# Reading a nanobody–methyltransferase interface through its mutants

An isoleucine on a strand of the target, a methyltransferase, sat at the center of this binding site, within reach of all three antigen-binding loops (CDRs) of a nanobody. All structures and binding effects described here came from computation, and none was measured.

Target sequence: MIARQISFLEEDIRGSKRTQGGRTSSNLVVSAYVGTNDEVFPKILELHVPERALVADVTYGKGVFWKRVPKGKYNLIASDIASGVDCRNLPYRSESIDCVVLDPPYMEGFYRKSASQKAGSGTYSSFRDHYSNGSEKSQGPKWQAAVLHFYIQAGKEAHRVLKDNGVLIVKCQDAVSANRQHLTHIQIVFEYQKMGFYAKDLFVLVRRNRPAVSRIKKQVHARKNHSYFLVFVRVPANKTLQSMRS

Starting nanobody sequence: QVQLQESGGGLVQPGSSLRLSCAASGFTFKDYFMHWVRQAPGKGPEWVSIIINNGIPLNYATSVKGRFSISRDNPSKTLYLQMNSLRPEDSAVYYCARSTSYDFNSSDPEELFDYRGQGTQVTVSS

Backbone model:
């Protein structure tokens, strides 16, 4: 049973979290999970972010990543575009933040069809208004280029505000648009390394969702049922990417 | 034991300035966000300002923006509030408080406070 295997693996990992910095091999954090963001994100923080670190979650939204993070374990500043804080122009001094968390709204939140859409005011509406080509289903090549461009702009600002060796945690998903594959997570890694990040870790999150019924006549790409957490470290000014370890 | 001790309040005339201090002890001061909160007679608490642990002022209530300035000195474990152009409606007991988080969208920062001091009275009257 998939659920029991996942529970078995999660139980092993949960047992290893009794103390931070534990060293037993049965307690390892692994790189692929079936579950939810709030089940995985705390493990990523424990592995990569010191306790009491100053963390800016710049796309906080409803804070779902943080549901299982113990209060007070980190010093959290939460913001998003709805609060008037744009992650591409943060109100922090350069080299002042220990960790940045970046999960901009994309694919699933870009388009709303609900009855509440007339009153729409949220991160997704603001993102769509700034970066779409004006279509409600703007998933063509212009949309994918806009998504990557947003990650590049936000990545540059995260790089500015992070301390040397500061951590950037990025949530992203790959997409198919106009029948073309976009491996967004790879594109982000490539662009972020050019701006001075070391790609330290990658986590795959597979959704528990039931498969949706396709409305296309012929499937030519696998349906996306997974997303990524990418972990980057700001390369210190006195080092090179090639010299980074750990 | 965690302690927060406010000082610097008093009776002043409208348009005057005051500088409040908050001395912290019993915890690692630089590990916490610090706030000022005020409470006028017969009213609920009103959040005033926040400064994060590295000394960057993060936000102010609209009622005090441009007139009040929050600062901290981590070596001396002291929080400050410089209050300029004081008005009668600024009269309140001022408290310092600590937290480990702040949400720019939150309307009730009191849910985040671990500890709050005893307060210092500020009275602005002609």
């Amino acid at each position: 049973m998939i659920a029991r295997q996942i529970s078995f693996l999660e139980e092993d990992i949960r047992g290893s979290k009794r103390t931070q910095g534990g060293r037993t091999s049965s307690n390892l954090v692994v790189s692929a999970y079936v579950g939810t963001n709030d089940e995985v994100f705390p493990k990523i923080l424990e592995l990569h972010v010191p306790e009491r670190a100053l963390v800016a979650d710049v796309t906080y939204g409803k804070g779902v990543f943080w549901k299982r993070v113990p209060k007070g374990k980190y010093n959290l500043i939460a913001s998003d575009i709805a609060s008037g804080v744009d992650c591409r122009n943060l109100p922090y001094r350069s080299e002042s933040i220990d960790c940045v968390v970046l999960d901009p709204p994309y694919m699933e939140g870009f388009y709303r069809k609900s009855a509440s859409q007339k009153a729409g005011s949220g991160t997704y509406s603001s993102f769509r208004d700034h970066y779409s080509n004006g279509s409600e289903k703007s998933q063509g090549p212009k949309w994918q280029a806009a998504v990557l461009h947003f990650y590049i702009q936000a990545g540059k600002e995260a790089h500015r505000v992070l301390k040397d060796n500061g951590v950037l945690i990025v949530k992203c998903q790959d997409a198919v648009s106009a029948n073309r594959q976009h491996l967004t997570h790879i594109q982000i890694v490539f662009e972020y390394q050019k701006m001075g990040f070391y790609a330290k870790d990658l986590f795959v999150l597979v959704r528990r969702n039931r498969p949706a019924v396709s409305r296309i006549k012929k499937q030519v790409h696998a349906r996306k049922n997974h997303s990524y957490f990418l972990v980057f470290v700001r390369v210190p000014a006195n080092k090179t990417l090639q010299s980074m370890r750990s | 034991q965690v302690q927060l001790q406010e000082s610097g309040g008093g009776l002043v005339q409208p348009g005057s300035s005051l500088r409040l201090s908050c001395a912290a002890s019993g915890f690692t001061f630089k590990d916490y966000f610090m706030h000022w909160v005020r409470q006028a007679p017969g009213k609920g608490p009103e959040w005033v300002s926040i400064i994060i642990n590295n000394g960057i002022p993060l936000n102010y209530a609209t009622s005090v923006k441009g007139r009040f300035s929050i600062s901290r000195d981590n070596p001396s474990k002291t929080l400050y509030l410089q209050m300029n152009s004081l008005r009668p409606e600024d009269s309140a007991v001022y408290y310092c408080a600590r937290s480990t988080s702040y949400d720019f969208n939150s309307s009730d920062p009191e849910e985040l406070f671990d500890y709050r001091g005893q307060g210092t009275q500020v009275t602005v009257s002609s």

Residues were numbered sequentially along each chain, without an antibody numbering scheme. In the starting model, the binder's F33, I52, L58 and F104 surrounded that isoleucine, I77, while the CDR3 backbone formed hydrogen bonds with the backbone of target L76 and A78. Each mutant of the binder was compared with the parent sequence, meaning the best design up to that point.

## 1. Y32→Q + D103→M + F104→W

Combining Y32→Q in CDR1 with D103→M and F104→W in CDR3 put the mutant far behind in the prediction. In the parent, Y32 had grazed target N75, D103 had rested against A78, and F104 had lain against I77, S79 and V85. The mutant could not be placed reliably on the target, and the effects of its mutations could not be separated.

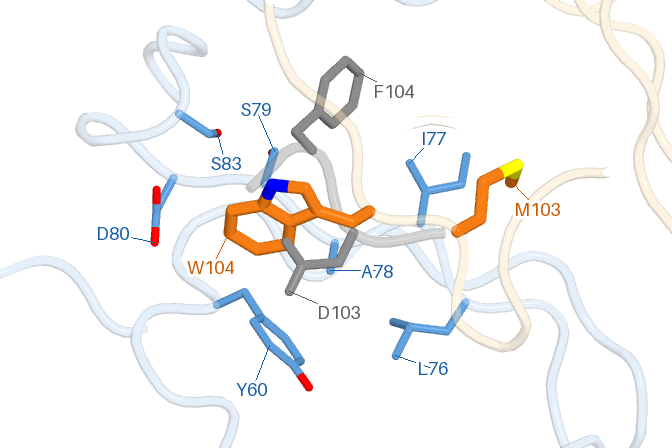
F104→W and D103→M near target I77, A78 and S79, with old side chains in gray, new ones in orange and target residues in blue. Here and below, any dashes link polar atoms that lie close in one sampled model; the description keeps to bonds found in a majority of the models.

## 2. D31→N + I56→D + T100→P

D31→N + I56→D + T100→P, one mutation in each CDR, was predicted to destabilize the complex severely. D31 had contacted target R52 and N75, I56 had leaned on R93, and T100 had met G72 while pairing with the L76 backbone. No dependable bound structure emerged to show which change had done the harm.

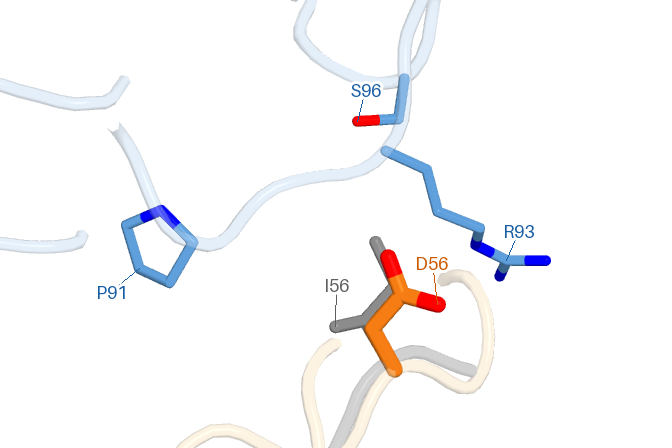
I56→D, overlaid on the parent's pose, near target P91, R93 and S96.

## 3. F33→R

With F33→R alone, computed binding went down sharply. This CDR1 phenylalanine had covered target L54, N75, L76 and I77, a largely nonpolar patch, and the mutant had no trustworthy docked position. Burying a charge without a partner is costly, which probably made arginine a poor substitute for the ring.

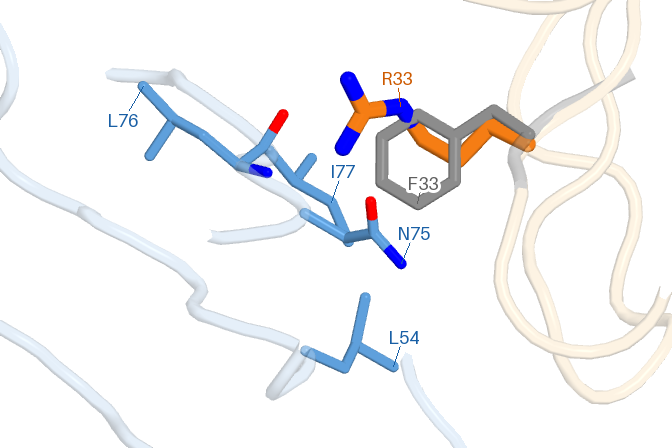
F33→R, overlaid on the parent's pose, with target L54, N75, L76 and I77.

## 4. F104→V

The CDR3 mutant F104→V came out far behind in the prediction. Valine kept the backbone hydrogen bond to target A78 and touched S79 and S83, but it no longer reached I77 or V85. Backbone pairing was evidently not enough without a side chain long enough to meet those hydrophobic residues.

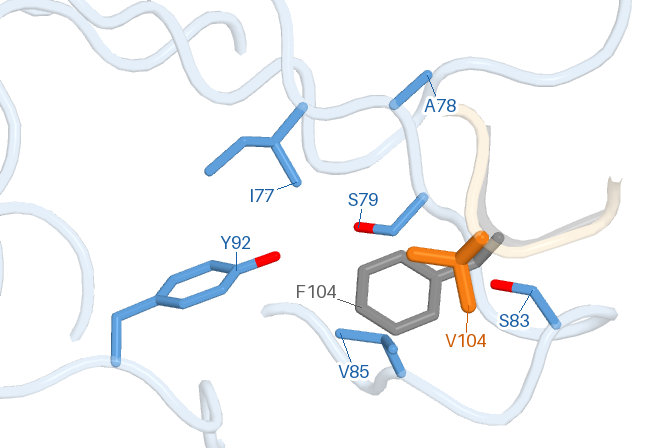
F104→V among target I77, A78, S79, S83 and V85.

## 5. S101→F

S101→F, also in CDR3, was predicted to stabilize the complex. Serine had contacted only target L76, whereas phenylalanine spread across Y60, L76 and A78. The ring plausibly buried nonpolar surface that the small, polar serine had left open. This mutant became the parent sequence.

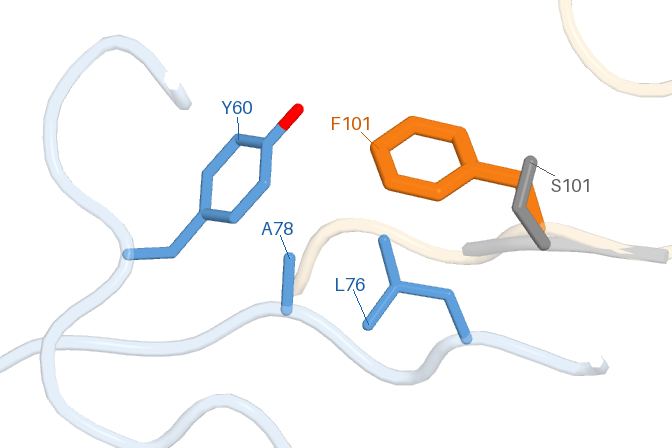
S101→F beside target Y60, L76 and A78.

## 6. N105→R

Computed binding stayed about level after N105→R. The CDR3 asparagine had hydrogen-bonded to target D80 and the S83 backbone, and arginine exchanged those bonds for a salt bridge with D80. Gain and loss seemed to cancel, and the mutation was not kept.

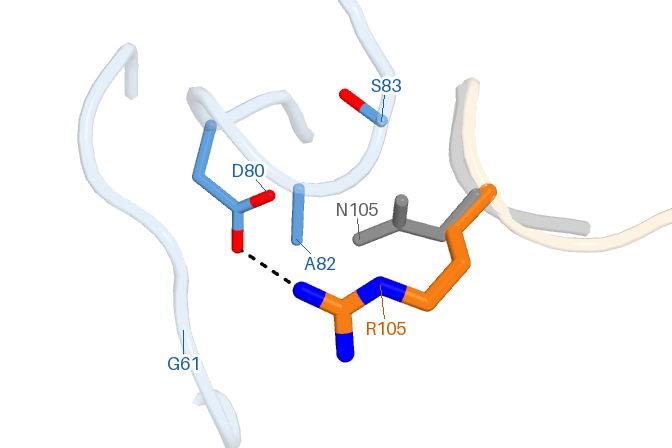
N105→R near target D80 and S83.

## 7. D31→Y + I52→L + N105→G

Together, D31→Y, I52→L and N105→G came out ahead in the prediction. In CDR1, Y31 retained the backbone hydrogen bond to target N75 and lay against R52, as aromatic rings often do with arginine. In CDR2, L52 preserved the contact with target I77. G105 gave up the asparagine's hydrogen bonds and only brushed S83, while neighboring F104 gained contact with target Y92.

The added packing may have outweighed the lost bonds, although no single mutation could be credited. All three entered the parent sequence.

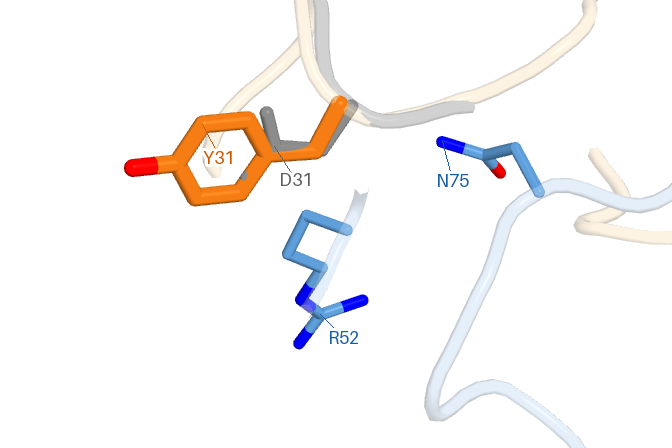
D31→Y with target R52 and N75.

## 8. Y102→G

Y102→G sent computed binding steeply down and left the nanobody's placement uncertain. The tyrosine had engaged target L76 and A78 through backbone hydrogen bonds, which glycine could in principle also make, so the contacts alone did not explain the loss. Glycine's flexibility may have loosened the strand-like shape of this part of CDR3.

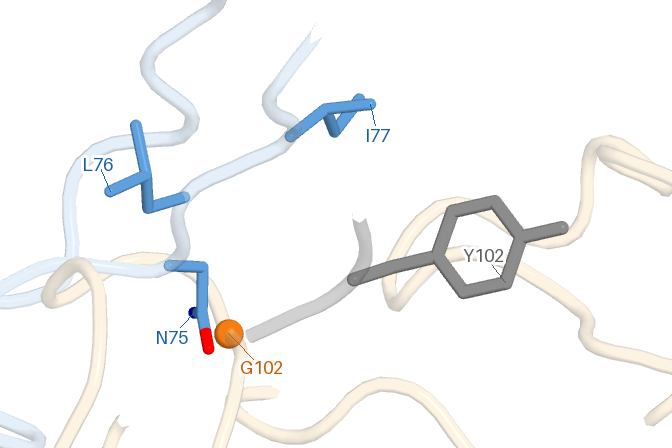
Y102→G, overlaid on the parent's pose, alongside target N75, L76 and I77.

## 9. L52→T + I56→D + F101→Y

The prediction for L52→T + I56→D + F101→Y was roughly a tie with the parent sequence, which stayed in place. D56 formed a salt bridge with target R93. However, T52 hardly reached I77, Y101 kept L76 and A78 but lost Y60, and binder N54 lost its hydrogen bond to the backbone of target S96. A favorable charge pair could have been masked by poorer packing elsewhere.

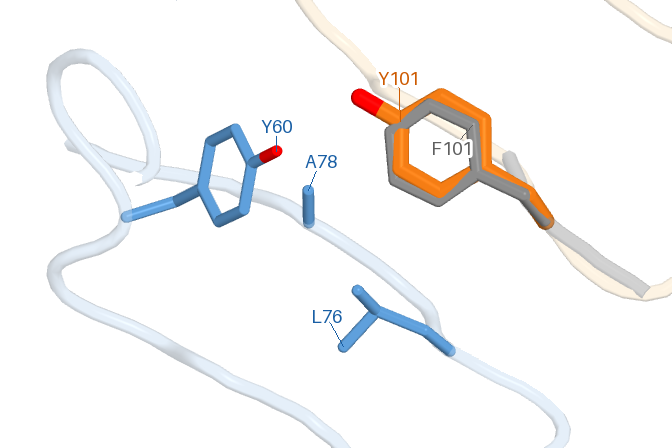
F101→Y next to target Y60, L76 and A78.

## 10. T100→P

On its own, T100→P was predicted to destabilize the complex greatly. Proline retained both the contact with target G72 and the backbone hydrogen bond with L76, so local contacts offered little explanation. Farther away, binder L58 lost touch with target I77, suggesting that the rigid ring in CDR3 had shifted the nanobody's seating. The same proline may have contributed to the result for mutant 2.

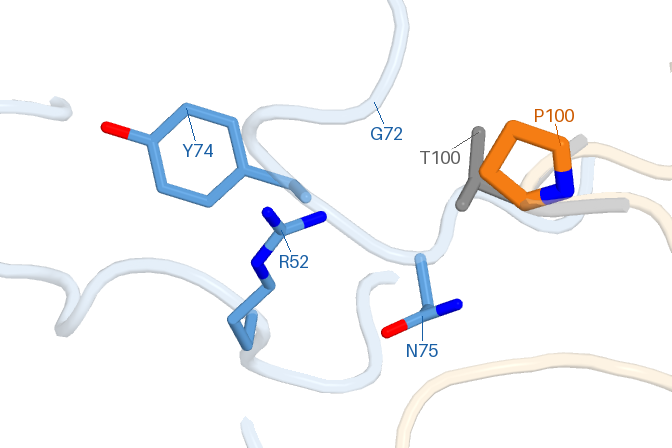
T100→P near target G72, Y74 and N75.

## 11. F101→W

Computed binding went down with F101→W. Tryptophan held on to target L76 but lost Y60 and A78, so the larger ring made less contact. Since tyrosine had also missed Y60 in mutant 9, phenylalanine appeared to match this surface most closely among the aromatics tried.

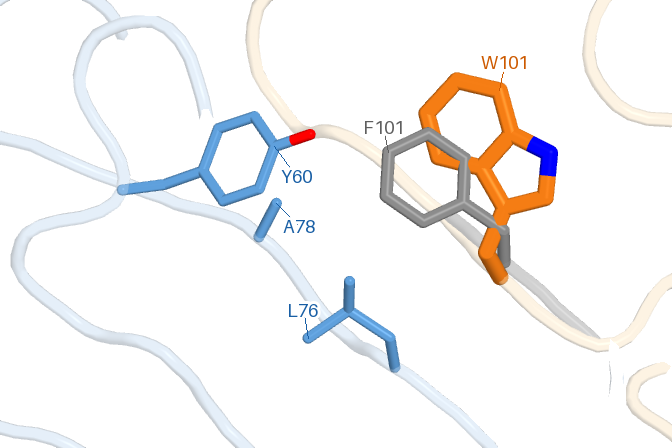
F101→W with target Y60, L76 and A78.

## 12. N54→Y + I56→Y + P57→Y

Placing tyrosines in CDR2 through N54→Y + I56→Y + P57→Y left the mutant far behind in the prediction. Y56 lay against target R93 and S96, and Y57 reached P91 and Y92, where proline had only skimmed R93. Yet Y54 lost the hydrogen bond to S96 and found no lasting contact, and binder L58 came away from target I77 and Y92. Added bulk or the loss of proline's stiffness may have reshaped the loop.

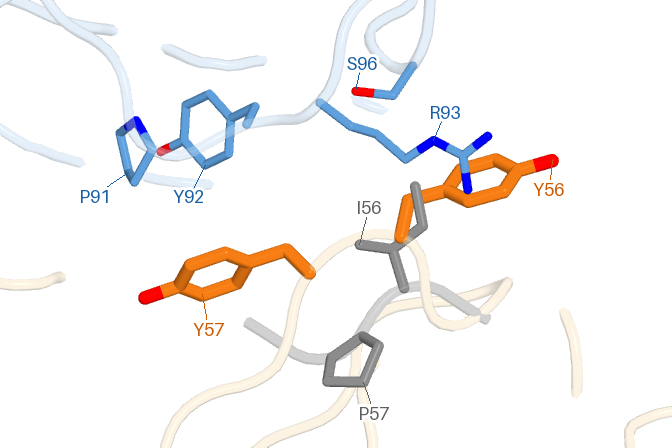
I56→Y and P57→Y beside target P91, Y92, R93 and S96.

## 13. I56→D

When I56→D was made alone, computed binding went up. Aspartate replaced the CDR2 isoleucine's simple packing against target R93 with a salt bridge, which apparently more than repaid the loss of contact between binder F104 and target Y92. The mutation was carried forward. Its presence in mutants 2 and 9 illustrated how companion mutations can hide a useful change.

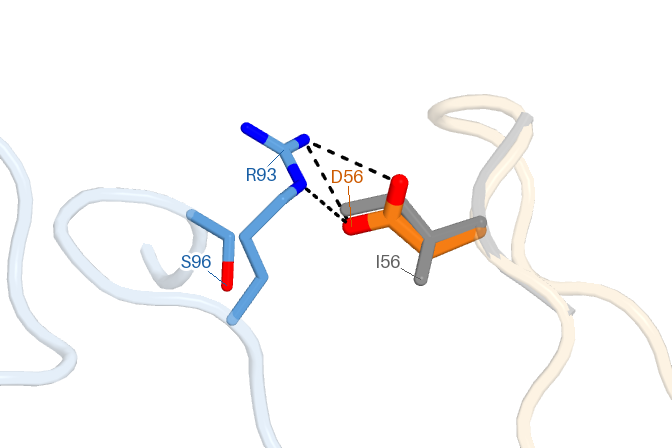
I56→D with target R93 and S96.

## 14. Y32→F + L58→F + Y102→T

Y32→F + L58→F + Y102→T was predicted to be strongly destabilizing. Previously, Y32 had lightly touched target R52 and N75, L58 had fitted against I77 and Y92, and Y102 had paired with the backbone of L76 and A78. Crowding at position 58 or an altered CDR3 shape was conceivable, but without a reliable model of the mutant complex the cause stayed unresolved.

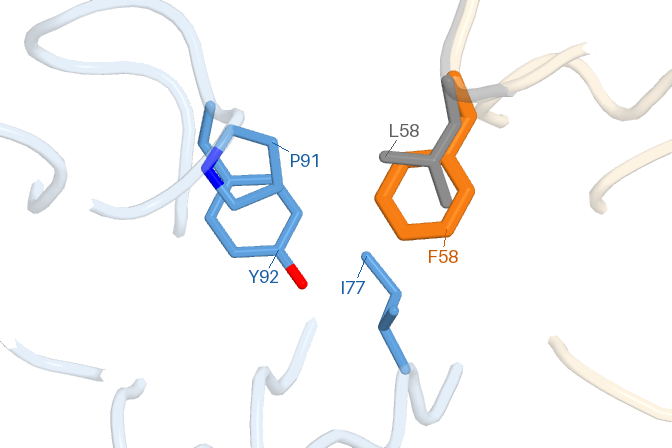
L58→F, overlaid on the parent's pose, near target I77, P91 and Y92.

## The resulting design and the target's preferences

Mutant 13 was the best overall. It carried D31→Y + I52→L + I56→D + S101→F + N105→G, had a confidently modelled interface, and came out far ahead of the starting nanobody in the prediction.

Final sequence: QVQLQESGGGLVQPGSSLRLSCAASGFTFKYYFMHWVRQAPGKGPEWVSIILNNGDPLNYATSVKGRFSISRDNPSKTLYLQMNSLRPEDSAVYYCARSTFYDFGSSDPEELFDYRGQGTQVTVSS

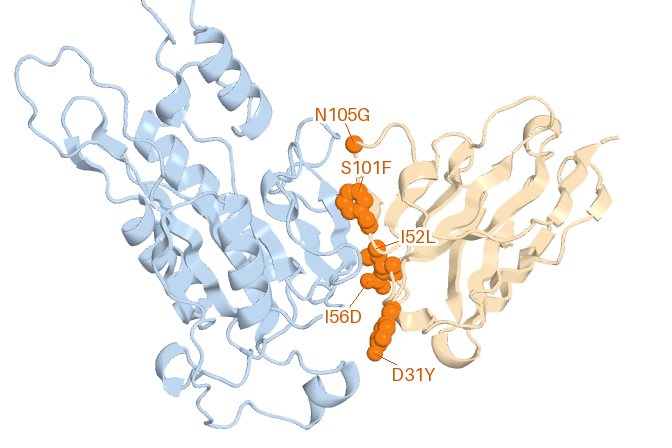
The whole final complex, with the target in pale blue, the binder in pale orange and the side chains that differ from the start as orange spheres.

The predictions favored a binder whose CDR3 backbone paired with target L76 and A78 through positions 100, 102 and 104, with well-fitted nonpolar side chains around that strand. Phenylalanine suited position 33 over target L54 and I77, position 101 against Y60 and L76, and position 104 against I77 and V85. Leucines at binder positions 52 and 58 completed the cover of I77. Toward the edge, aspartate at 56 was favored opposite target R93, and tyrosine at 31 lay against R52, though it was only tested in combination. Position 105 tolerated quite different residues.

The changes to avoid, according to the predictions, were arginine at 33, a short side chain at 104, tryptophan at 101, proline at 100, glycine at 102 and a cluster of tyrosines in CDR2.